Recognition of 3-ketosteroid 9alpha-monooxygenase subunit A by a designed nanobody

The target, 3-ketosteroid 9alpha-monooxygenase subunit A from Nocardiaceae: MTAVETGWHCLGPAEDYRDGRPHPIEAFGTKLVAFADRRGEIRILDARCPHMGGDLSYGSVVGDTLDCPIHRWRWDGNGEAAGGSPHPTPTRAWPTLERDHLLFVWHDPEDGPAPSNPR

The starting nanobody (VHH): EVQLVESGGGLVQAGGSLRLFCAASGFTFSNYDMAWLRQAPGKRREWVAYIDSKGREYYADSVRDRFTISRDNAKNTVSLQMNSLKPEDTAIYFCAAWLIVVKGGTIILNGFYHWGQGTQVTVSS

A model of the two together, with the target as the first chain:
């Protein structure tokens, strides 16, 4: 119901993200990665692995996690490490919303360069 | 300059039909996903129907089987056929365009929704 609310950005049909593969997204001045967990819930993380800077979009979806292609560290949908290293810095998880078969990602627009004219 | 201009709104009795049109200019229409959204008084704007650049159609559950979205890339138009209208469908209806670009398997979201001024649809009981 909130598809065009300030801060929610449409990523198109949600089913496009449920093929069992990571999906790279360039948005908001950075690179993100989307993947679906075992329940079909779509999660979005920063694509840069915090450990050594690997690109998680070249990793693999393993159950409810996304593994890094460099050292096989696994990251859950909340950006928390699920194995592979003690005490890793979490990666950023981006809030998602699926409404009416469309996928949305939350971004605080004050961080982005929008057309700046006040309404 | 990008423009989206909606038309076709009006007053209709419950059970009736309307067809909305959206004329687009100022961008490469066939590359954009298009949508209709609506906003009823005192409510947040909500998605009604979505048609991607490949022509796949998606509908809110509340309008499924009653509304049909279509696009004509030759005329740069998107339309919404609304049948079996209910008082709950009363709203301002907006046409919207999203730039979703895929390069080398990467989805690029370049940041701007474009939408028109809206057209009022009023369904009387």
């Amino acid at each position: 119901m909130t598809a065009v609310e300030t801060g929610w950005h449409c990523l198109g049909p949600a089913e496009d993200y449920r093929d069992g593969r990571p999906h790279p997204i360039e948005a908001f001045g950075t690179k993100l990665v989307a993947f679906a967990d075992r329940r079909g819930e779509i999660r979005i993380l920063d694509a840069r692995c915090p450990h050594m800077g690997g690109d998680l979009s070249y990793g693999s979806v393993v159950g409810d996690t996304l593994d890094c292609p460099i050292h096989r560290w696994r990251w859950d949908g909340n950006g928390e490490a699920a194995g592979g290293s003690p005490h890793p810095t979490p990666t950023r998880a981006w809030p998602t919303l699926e409404r009416d078969h469309l996928l949305f990602v939350w971004h605080d627009p004050e961080d982005g360069p929008a057309p700046s004219n006040p309404r | 300059e990008v423009q989206l201009v909606e038309s076709g709104g009006g007053l209709v009795q419950a059970g009736g039909s309307l067809r909305l049109f959206c004329a687009a200019s100022g961008f490469t229409f066939s590359n954009y996903d298009m949508a209709w959204l609506r906003q009823a008084p005192g409510k947040r704007r909500e998605w009604v129907a979505y048609i991607d650049s490949k022509g796949r159609e998606y509908y809110a559950d509340s309008v499924r089987d009653r509304f049909t979205i279509s696009r004509d890339n030759a005329k740069n138009t998107v339309s919404l056929q609304m049948n079996s209208l209910k008082p709950e469908d009363t709203a301002i209806y907006f046409c919207a365009a999203w730039l979703i670009v895929v390069k080398g398997g990467t989805i690029i979201l370049n940041g701007f929704y474009h939408w028109g001024q809206g057209t009022q649809v009023t369904v009387s009981s």

The site on the target is built around three stretches of strand: Trp8 to Gly12, Pro24 to Ala27, and the segment carrying Arg99, Leu102 and Phe104. Loops add Pro13, Phe28, Asp100, His101, Asn117 and Pro118, and a helix adds Asp16 and Tyr17. Residues are numbered sequentially along each chain, not by an antibody scheme. All structures and binding effects described here are predicted by computation, and none is measured. Each step edits the working design, the best one so far, and is judged against it.

1. I107T, in CDR3, is expected to make a stronger binder. The starting nanobody has no reliable placement on the target, so no contacts can be assigned to its Ile107. After the edit, the backbone of binder Thr107 hydrogen-bonds to the backbone of target Pro24 and Glu26, much as one strand pairs with another. Both side chains are beta-branched and suit an extended chain, but threonine is smaller and more polar. Since the bonds involve only main-chain atoms, the likely benefit is a side chain that lets the backbones come together. I107T is carried forward.

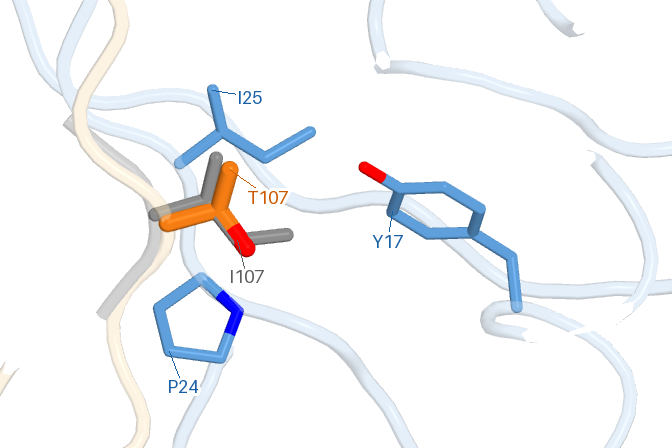
I107T with target Tyr17, Pro24 and Ile25; in the close-ups the old side chain is gray, the new one orange and the target's residues blue. Only one of the repeated predictions is pictured each time, with dashes for its possible hydrogen bonds; the text goes by what most predictions agree on, which may be fewer bonds.

2. W98L + F112E, both in CDR3, leaves predicted binding about the same. Binder Trp98 rests against target Cys10, and leucine does so too. Binder Phe112 only grazes target Thr2 and Ala3, and glutamate finds no lasting partner. Elsewhere, binder Trp47 exchanges its contact with target Asp100 for one with Phe104. Neither aromatic ring seems essential, although opposing effects of the two edits could cancel. The working design stays as it is.

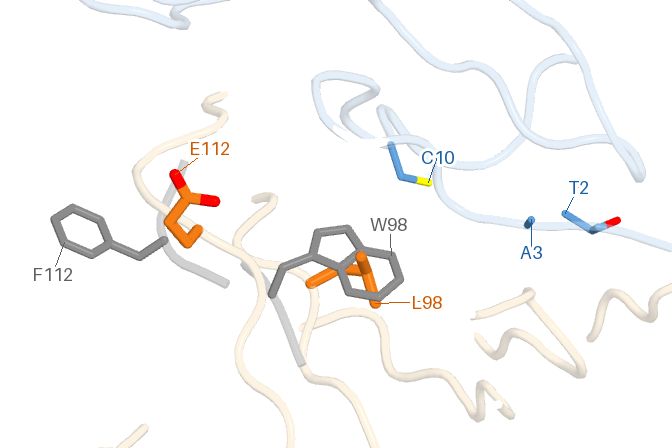
W98L + F112E with target Thr2, Ala3 and Cys10.

3. R56L, in CDR2, is strongly disfavored by the calculation. Binder Arg56 forms a salt bridge with Asp16 on the target's helix, whereas the leucine variant cannot be placed on the target with confidence. Leucine has neither the charge nor the reach of arginine, and it would offer only hydrocarbon to a carboxylate. This suggests that the ion pair helps to anchor the nanobody. Arg56 is retained.

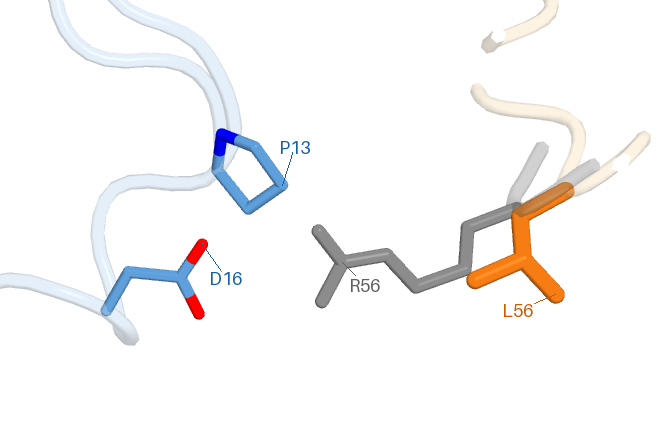
R56L with target Pro13 and Asp16.

4. With Y50D + T107Q, the nanobody is expected to be a much weaker binder. In the working design, Tyr50 of CDR2 lies against target Leu102 and binder Thr107 pairs with the target backbone at Pro24 and Glu26. The variant has no well-defined binding mode. Aspartate would bring a charge, costly to strip of water, next to a nonpolar side chain, while glutamine gives up the beta-branching of threonine. Either edit could be responsible, and neither is kept.

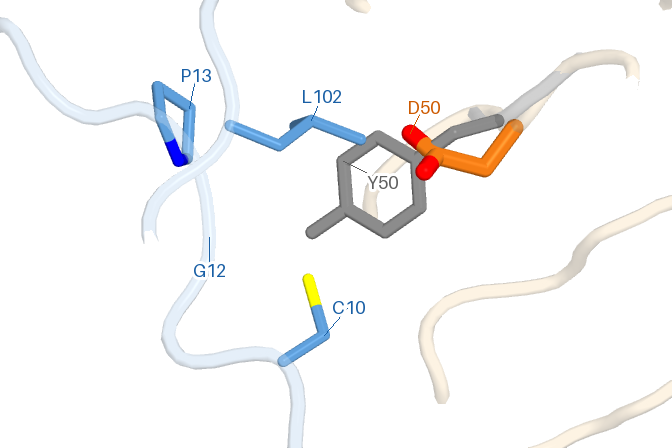
Y50D, laid onto the earlier design's pose, with target Cys10, Gly12, Pro13 and Leu102.

5. The calculation strongly disfavors Y50H + T107Q. The same contacts, with target Leu102 and with the backbone of Pro24 and Glu26, again give way to an uncertain complex. Histidine keeps a ring and is mostly neutral, so a negative charge at binder position 50 cannot account for both this result and the last. Because the two variants share T107Q, the separate cost of changing the tyrosine is unresolved. Both edits are set aside.

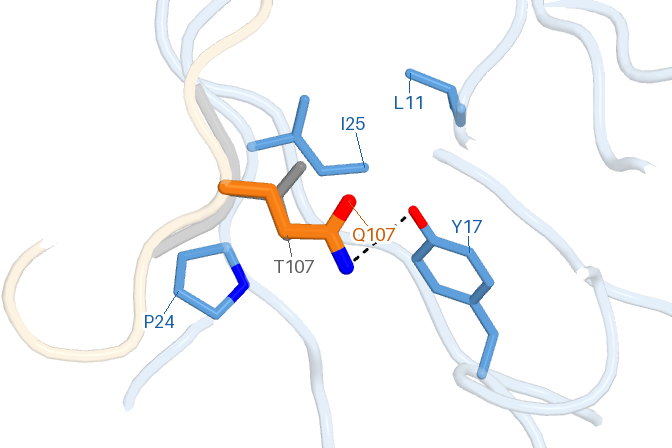
T107Q with target Leu11, Tyr17, Pro24 and Ile25.

6. H114N, near the end of CDR3, is expected to give a weaker binder. Binder His114 has no persistent contact with the target, yet with asparagine in its place the nanobody no longer docks convincingly. The contacts do not explain this result. An effect on the shape of the loop is possible, but that is conjecture. His114 remains.

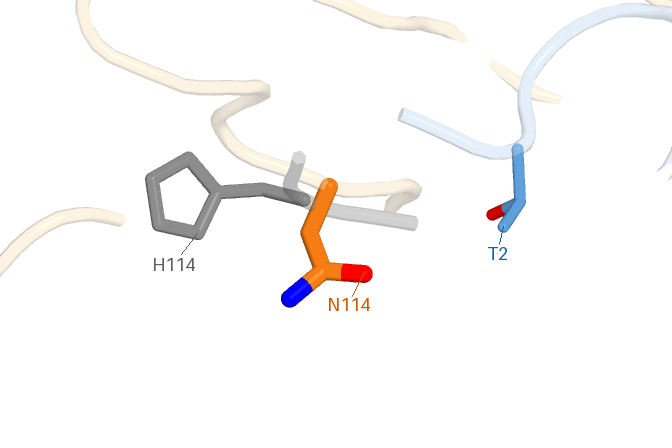
H114N with target Thr2.

7. G105P + T106H, at adjacent CDR3 positions, is disfavored by the calculation. Binder Gly105 brushes target Pro24, and binder Thr106 fits against Pro24, Ile25 and Glu26. No dependable contacts can be read from the variant. Proline restricts a backbone that glycine leaves flexible, and histidine adds bulk just before the paired backbone of residue 107. Either might disturb the approach to the target strand. The working design is unchanged.

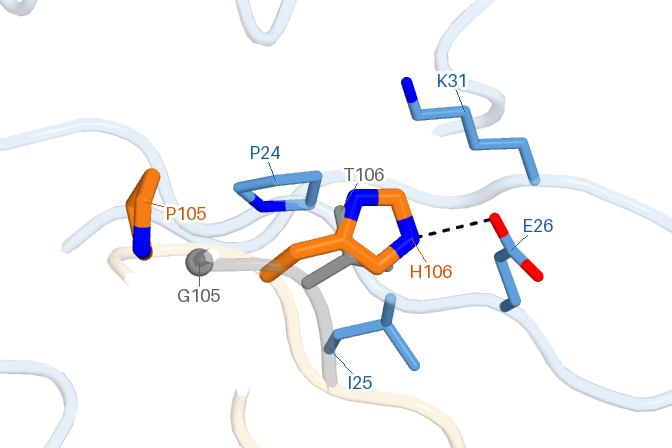
G105P + T106H with target Pro24, Ile25, Glu26 and Lys31.

8. T107H yields a nanobody that is expected to be a weaker binder. The main-chain bonds from binder Thr107 to target Pro24 and Glu26 are in principle open to histidine as well, but the variant settles into no clear position. This single edit shows that the side chain matters even where the backbone does the bonding. With isoleucine and histidine both inferior, the position appears to suit something small, polar and beta-branched. Thr107 stays.

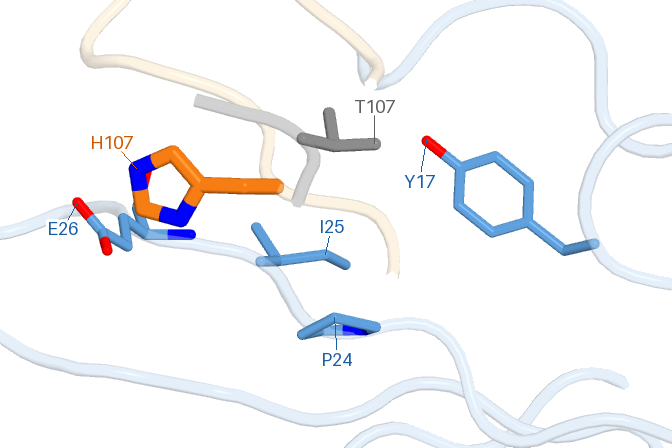
T107H, laid onto the earlier design's pose, with target Tyr17, Pro24, Ile25 and Glu26.

9. The calculation disfavors T106W. Binder Thr106 sits along target Pro24, Ile25 and Glu26, and with tryptophan there the modelled complex becomes unreliable. An indole offers more surface to bury, but that helps only where there is room for it. Here it may hold the loop away from the strand, a reading also consistent with the histidine in step 7. The edit is not adopted.

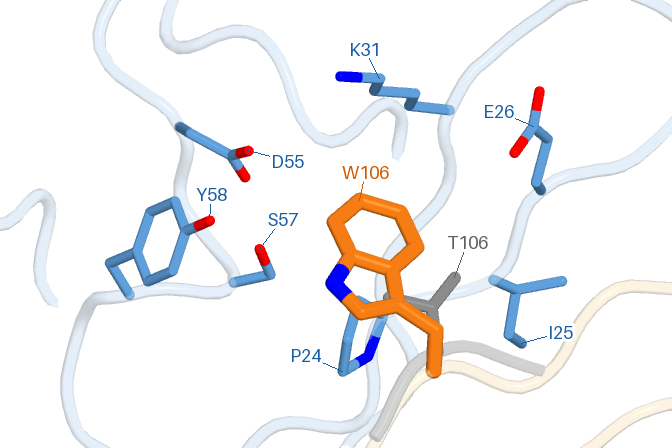
T106W with target Pro24, Ile25, Glu26, Lys31, Asp55, Ser57 and Tyr58.

10. F112Q makes no appreciable difference to predicted binding. The light touch of binder Phe112 on target Thr2 and Ala3 is lost, and glutamine makes no stable contact in its place. Binder Arg44 also comes near the like-charged target Arg119, with no evident net penalty. Taken with step 2, this suggests that position 112 is peripheral and tolerates polar side chains. The working design keeps Phe112.

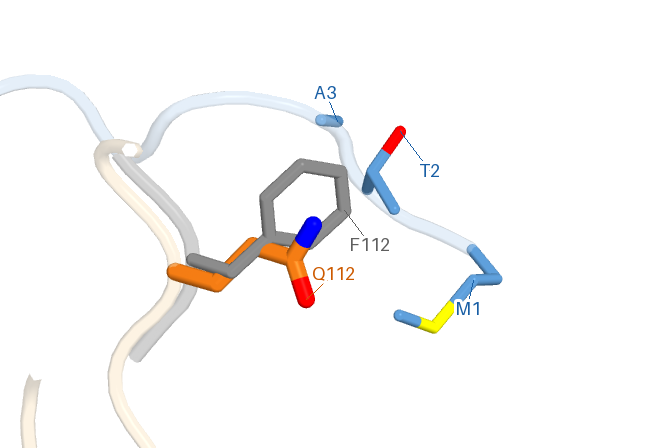
F112Q with target Met1, Thr2 and Ala3.

11. With Y50W, the design is expected to be a weaker binder. Binder Tyr50 leans on target Leu102, while the tryptophan variant has no trustworthy placement. Position 50 is changed alone here, so the loss can be assigned to it. Aromatic character is evidently not enough. The size and shape of tyrosine, and perhaps its hydroxyl, seem to fit better than the wider indole. Tyr50 is retained.

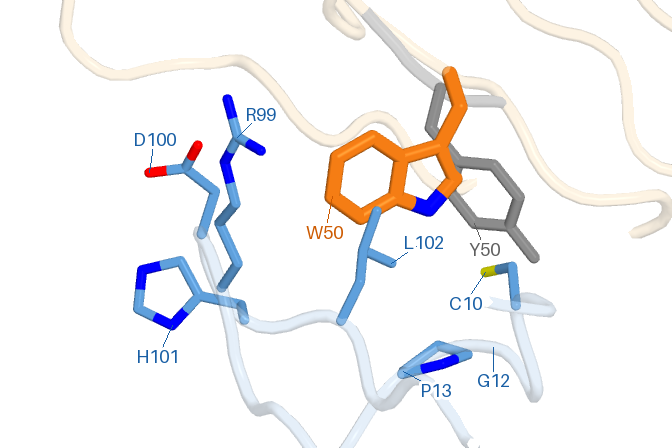
Y50W, laid onto the earlier design's pose, with target Cys10, Gly12, Pro13 and Arg99 to Leu102.

12. Y50G + T106S is heavily disfavored by the calculation. Glycine removes the ring that meets target Leu102, and serine removes a methyl group from the residue lying along target Pro24 to Glu26. The resulting complex is too uncertain to inspect. Lost packing is a plausible cause, and the tyrosine is much the larger deletion, but the two contributions cannot be separated. Neither edit goes forward.

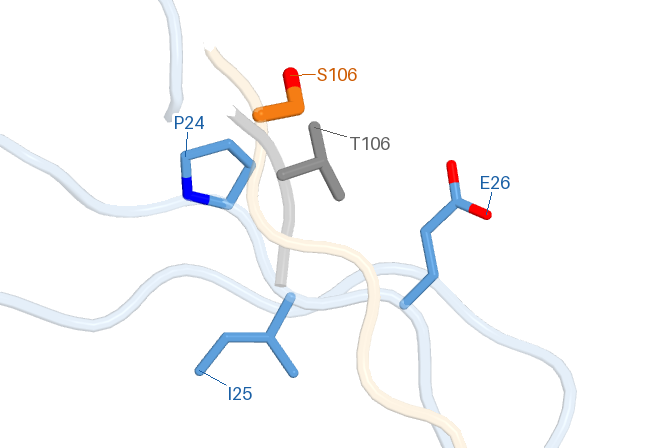
T106S with target Pro24, Ile25 and Glu26.

13. D33A + I100L, in CDR1 and CDR3 respectively, is expected to make a much stronger binder. Binder residue 33 has no sustained target contact in either form, and residue 100 packs against target Leu11 in both. The visible changes lie elsewhere. Binder Trp47 gains target Cys10 and Phe104 while leaving Asp100, and binder Tyr50 gains target Gly12. Binder Tyr58 loses target His101, and binder Asp61 is no longer close to the like-charged target Asp100.

The interface appears to reseat, with more nonpolar packing and less repulsion. Removing a carboxylate near the binding face could allow this, as could moving the branch point of the side chain on target Leu11, so the credit belongs to the pair. Both edits join I107T in the working design.

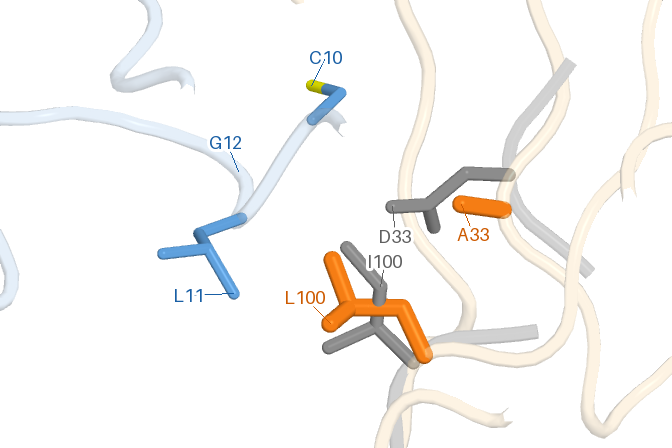
D33A + I100L with target Cys10, Leu11 and Gly12.

14. The calculation strongly disfavors Y113E, in CDR3. Binder Tyr113 packs against target His9, hydrogen-bonds to the backbone of Cys10, and makes a main-chain hydrogen bond with Ala3. Glutamate keeps only a glancing contact with His9. It has no flat ring and, when ionized, cannot donate a hydrogen bond as a hydroxyl does, which probably explains the loss. The contrast with neighboring Phe112 shows how differently adjacent aromatic residues can contribute. Tyr113 remains.

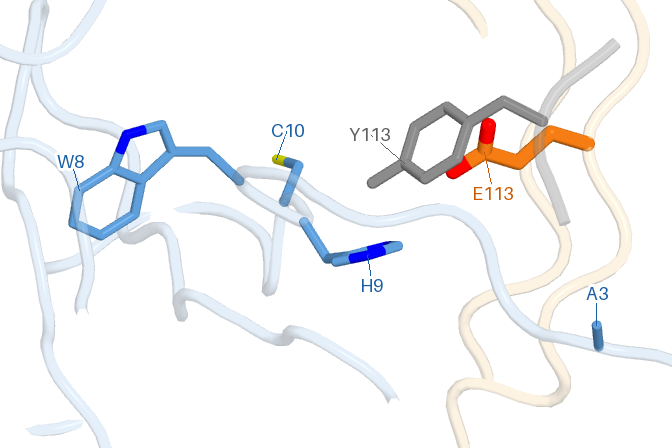
Y113E with target Ala3, Trp8, His9 and Cys10.

15. T107M + L109K is expected to produce a far weaker binder. In the working design, Thr107 bonds to the backbone of target Pro24 and Glu26 and touches Ile25. Binder Leu109 nestles among target Leu11, Ala27 and Phe28 and continues the backbone pairing at Glu26. The variant has no reliable bound arrangement. Lysine would put a charge into a hydrophobic patch, and methionine departs from the compact side chain that position 107 seems to prefer, so either or both may be at fault. The edits are discarded.

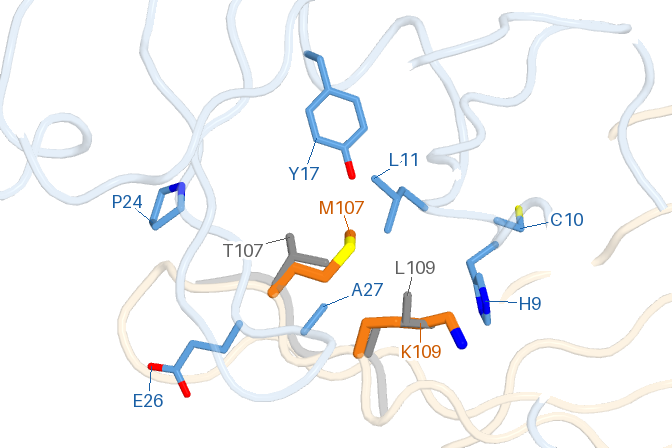
T107M + L109K with target His9, Cys10, Leu11, Tyr17, Pro24, Glu26 and Ala27.

16. Y58V, in CDR2, is favored by the calculation. Binder Tyr58 contacts target Pro13, whereas the smaller valine meets Pro13, His101 and Leu102. Binder Arg56 also gains packing against target Pro13, and binder Leu109 against target His9. Main-chain hydrogen bonds are lost between binder Tyr113 and target Ala3, and between binder Trp115 and target Met1. A compact side chain may let the surfaces close more snugly, outweighing those bonds to the target's N terminus. Y58V is carried forward.

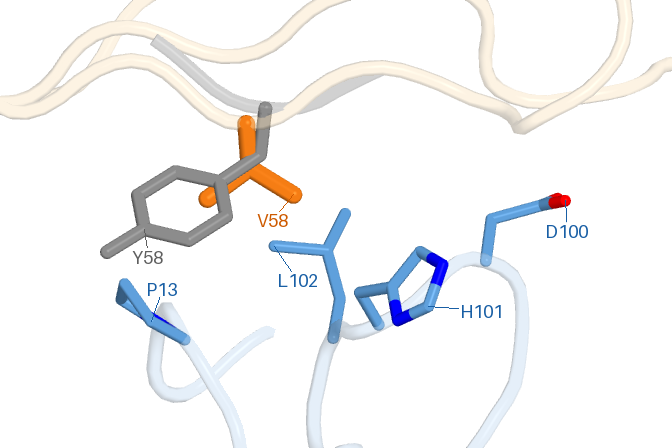
Y58V with target Pro13, Asp100, His101 and Leu102.

The best design overall carries D33A + Y58V + I100L + I107T. It is expected to be a much stronger binder than the starting nanobody, and its interface is predicted with confidence.

Its sequence: EVQLVESGGGLVQAGGSLRLFCAASGFTFSNYAMAWLRQAPGKRREWVAYIDSKGREVYADSVRDRFTISRDNAKNTVSLQMNSLKPEDTAIYFCAAWLLVVKGGTTILNGFYHWGQGTQVTVSS

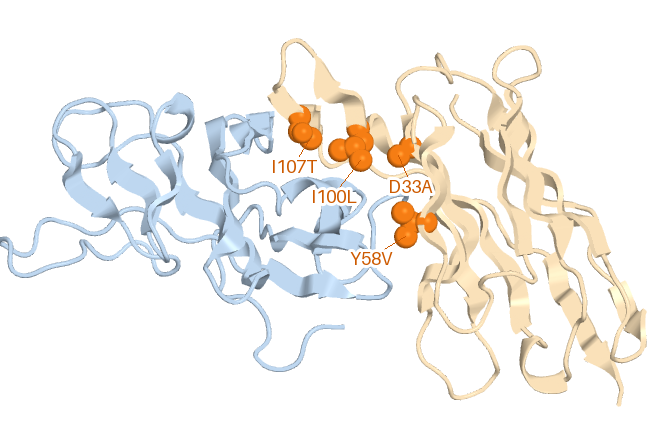
The whole final complex, with the target pale blue, the binder pale orange and the side chains that differ from the start as orange spheres.

The predictions favor a binder whose CDR3 pairs backbone to backbone with target Pro24 and Glu26. Compact threonines suit binder positions 106 and 107, and a nonpolar leucine at 109 lies against target His9, Ala27 and Phe28. On the strand from target His9 to Leu11, binder Tyr113 supplies a ring and a hydrogen bond, joined by Trp98 and Leu100. The last of these is favored in combination with a small, neutral Ala33.

Across the rest of the site, the predictions favor binder Trp47, Tyr50 and a small hydrophobic Val58 around target Leu102, with a positive Arg56 opposite target Asp16. Binder position 112 is permissive, and leucine appears tolerable at 98. The predictions advise against bulky side chains at 106 or 107, removing the charge at 56, glutamate at 113, and tryptophan at 50. Charged residues at 50 or 109 are also suspect, though tried only alongside other edits, and His114 is best kept despite its lack of a steady contact.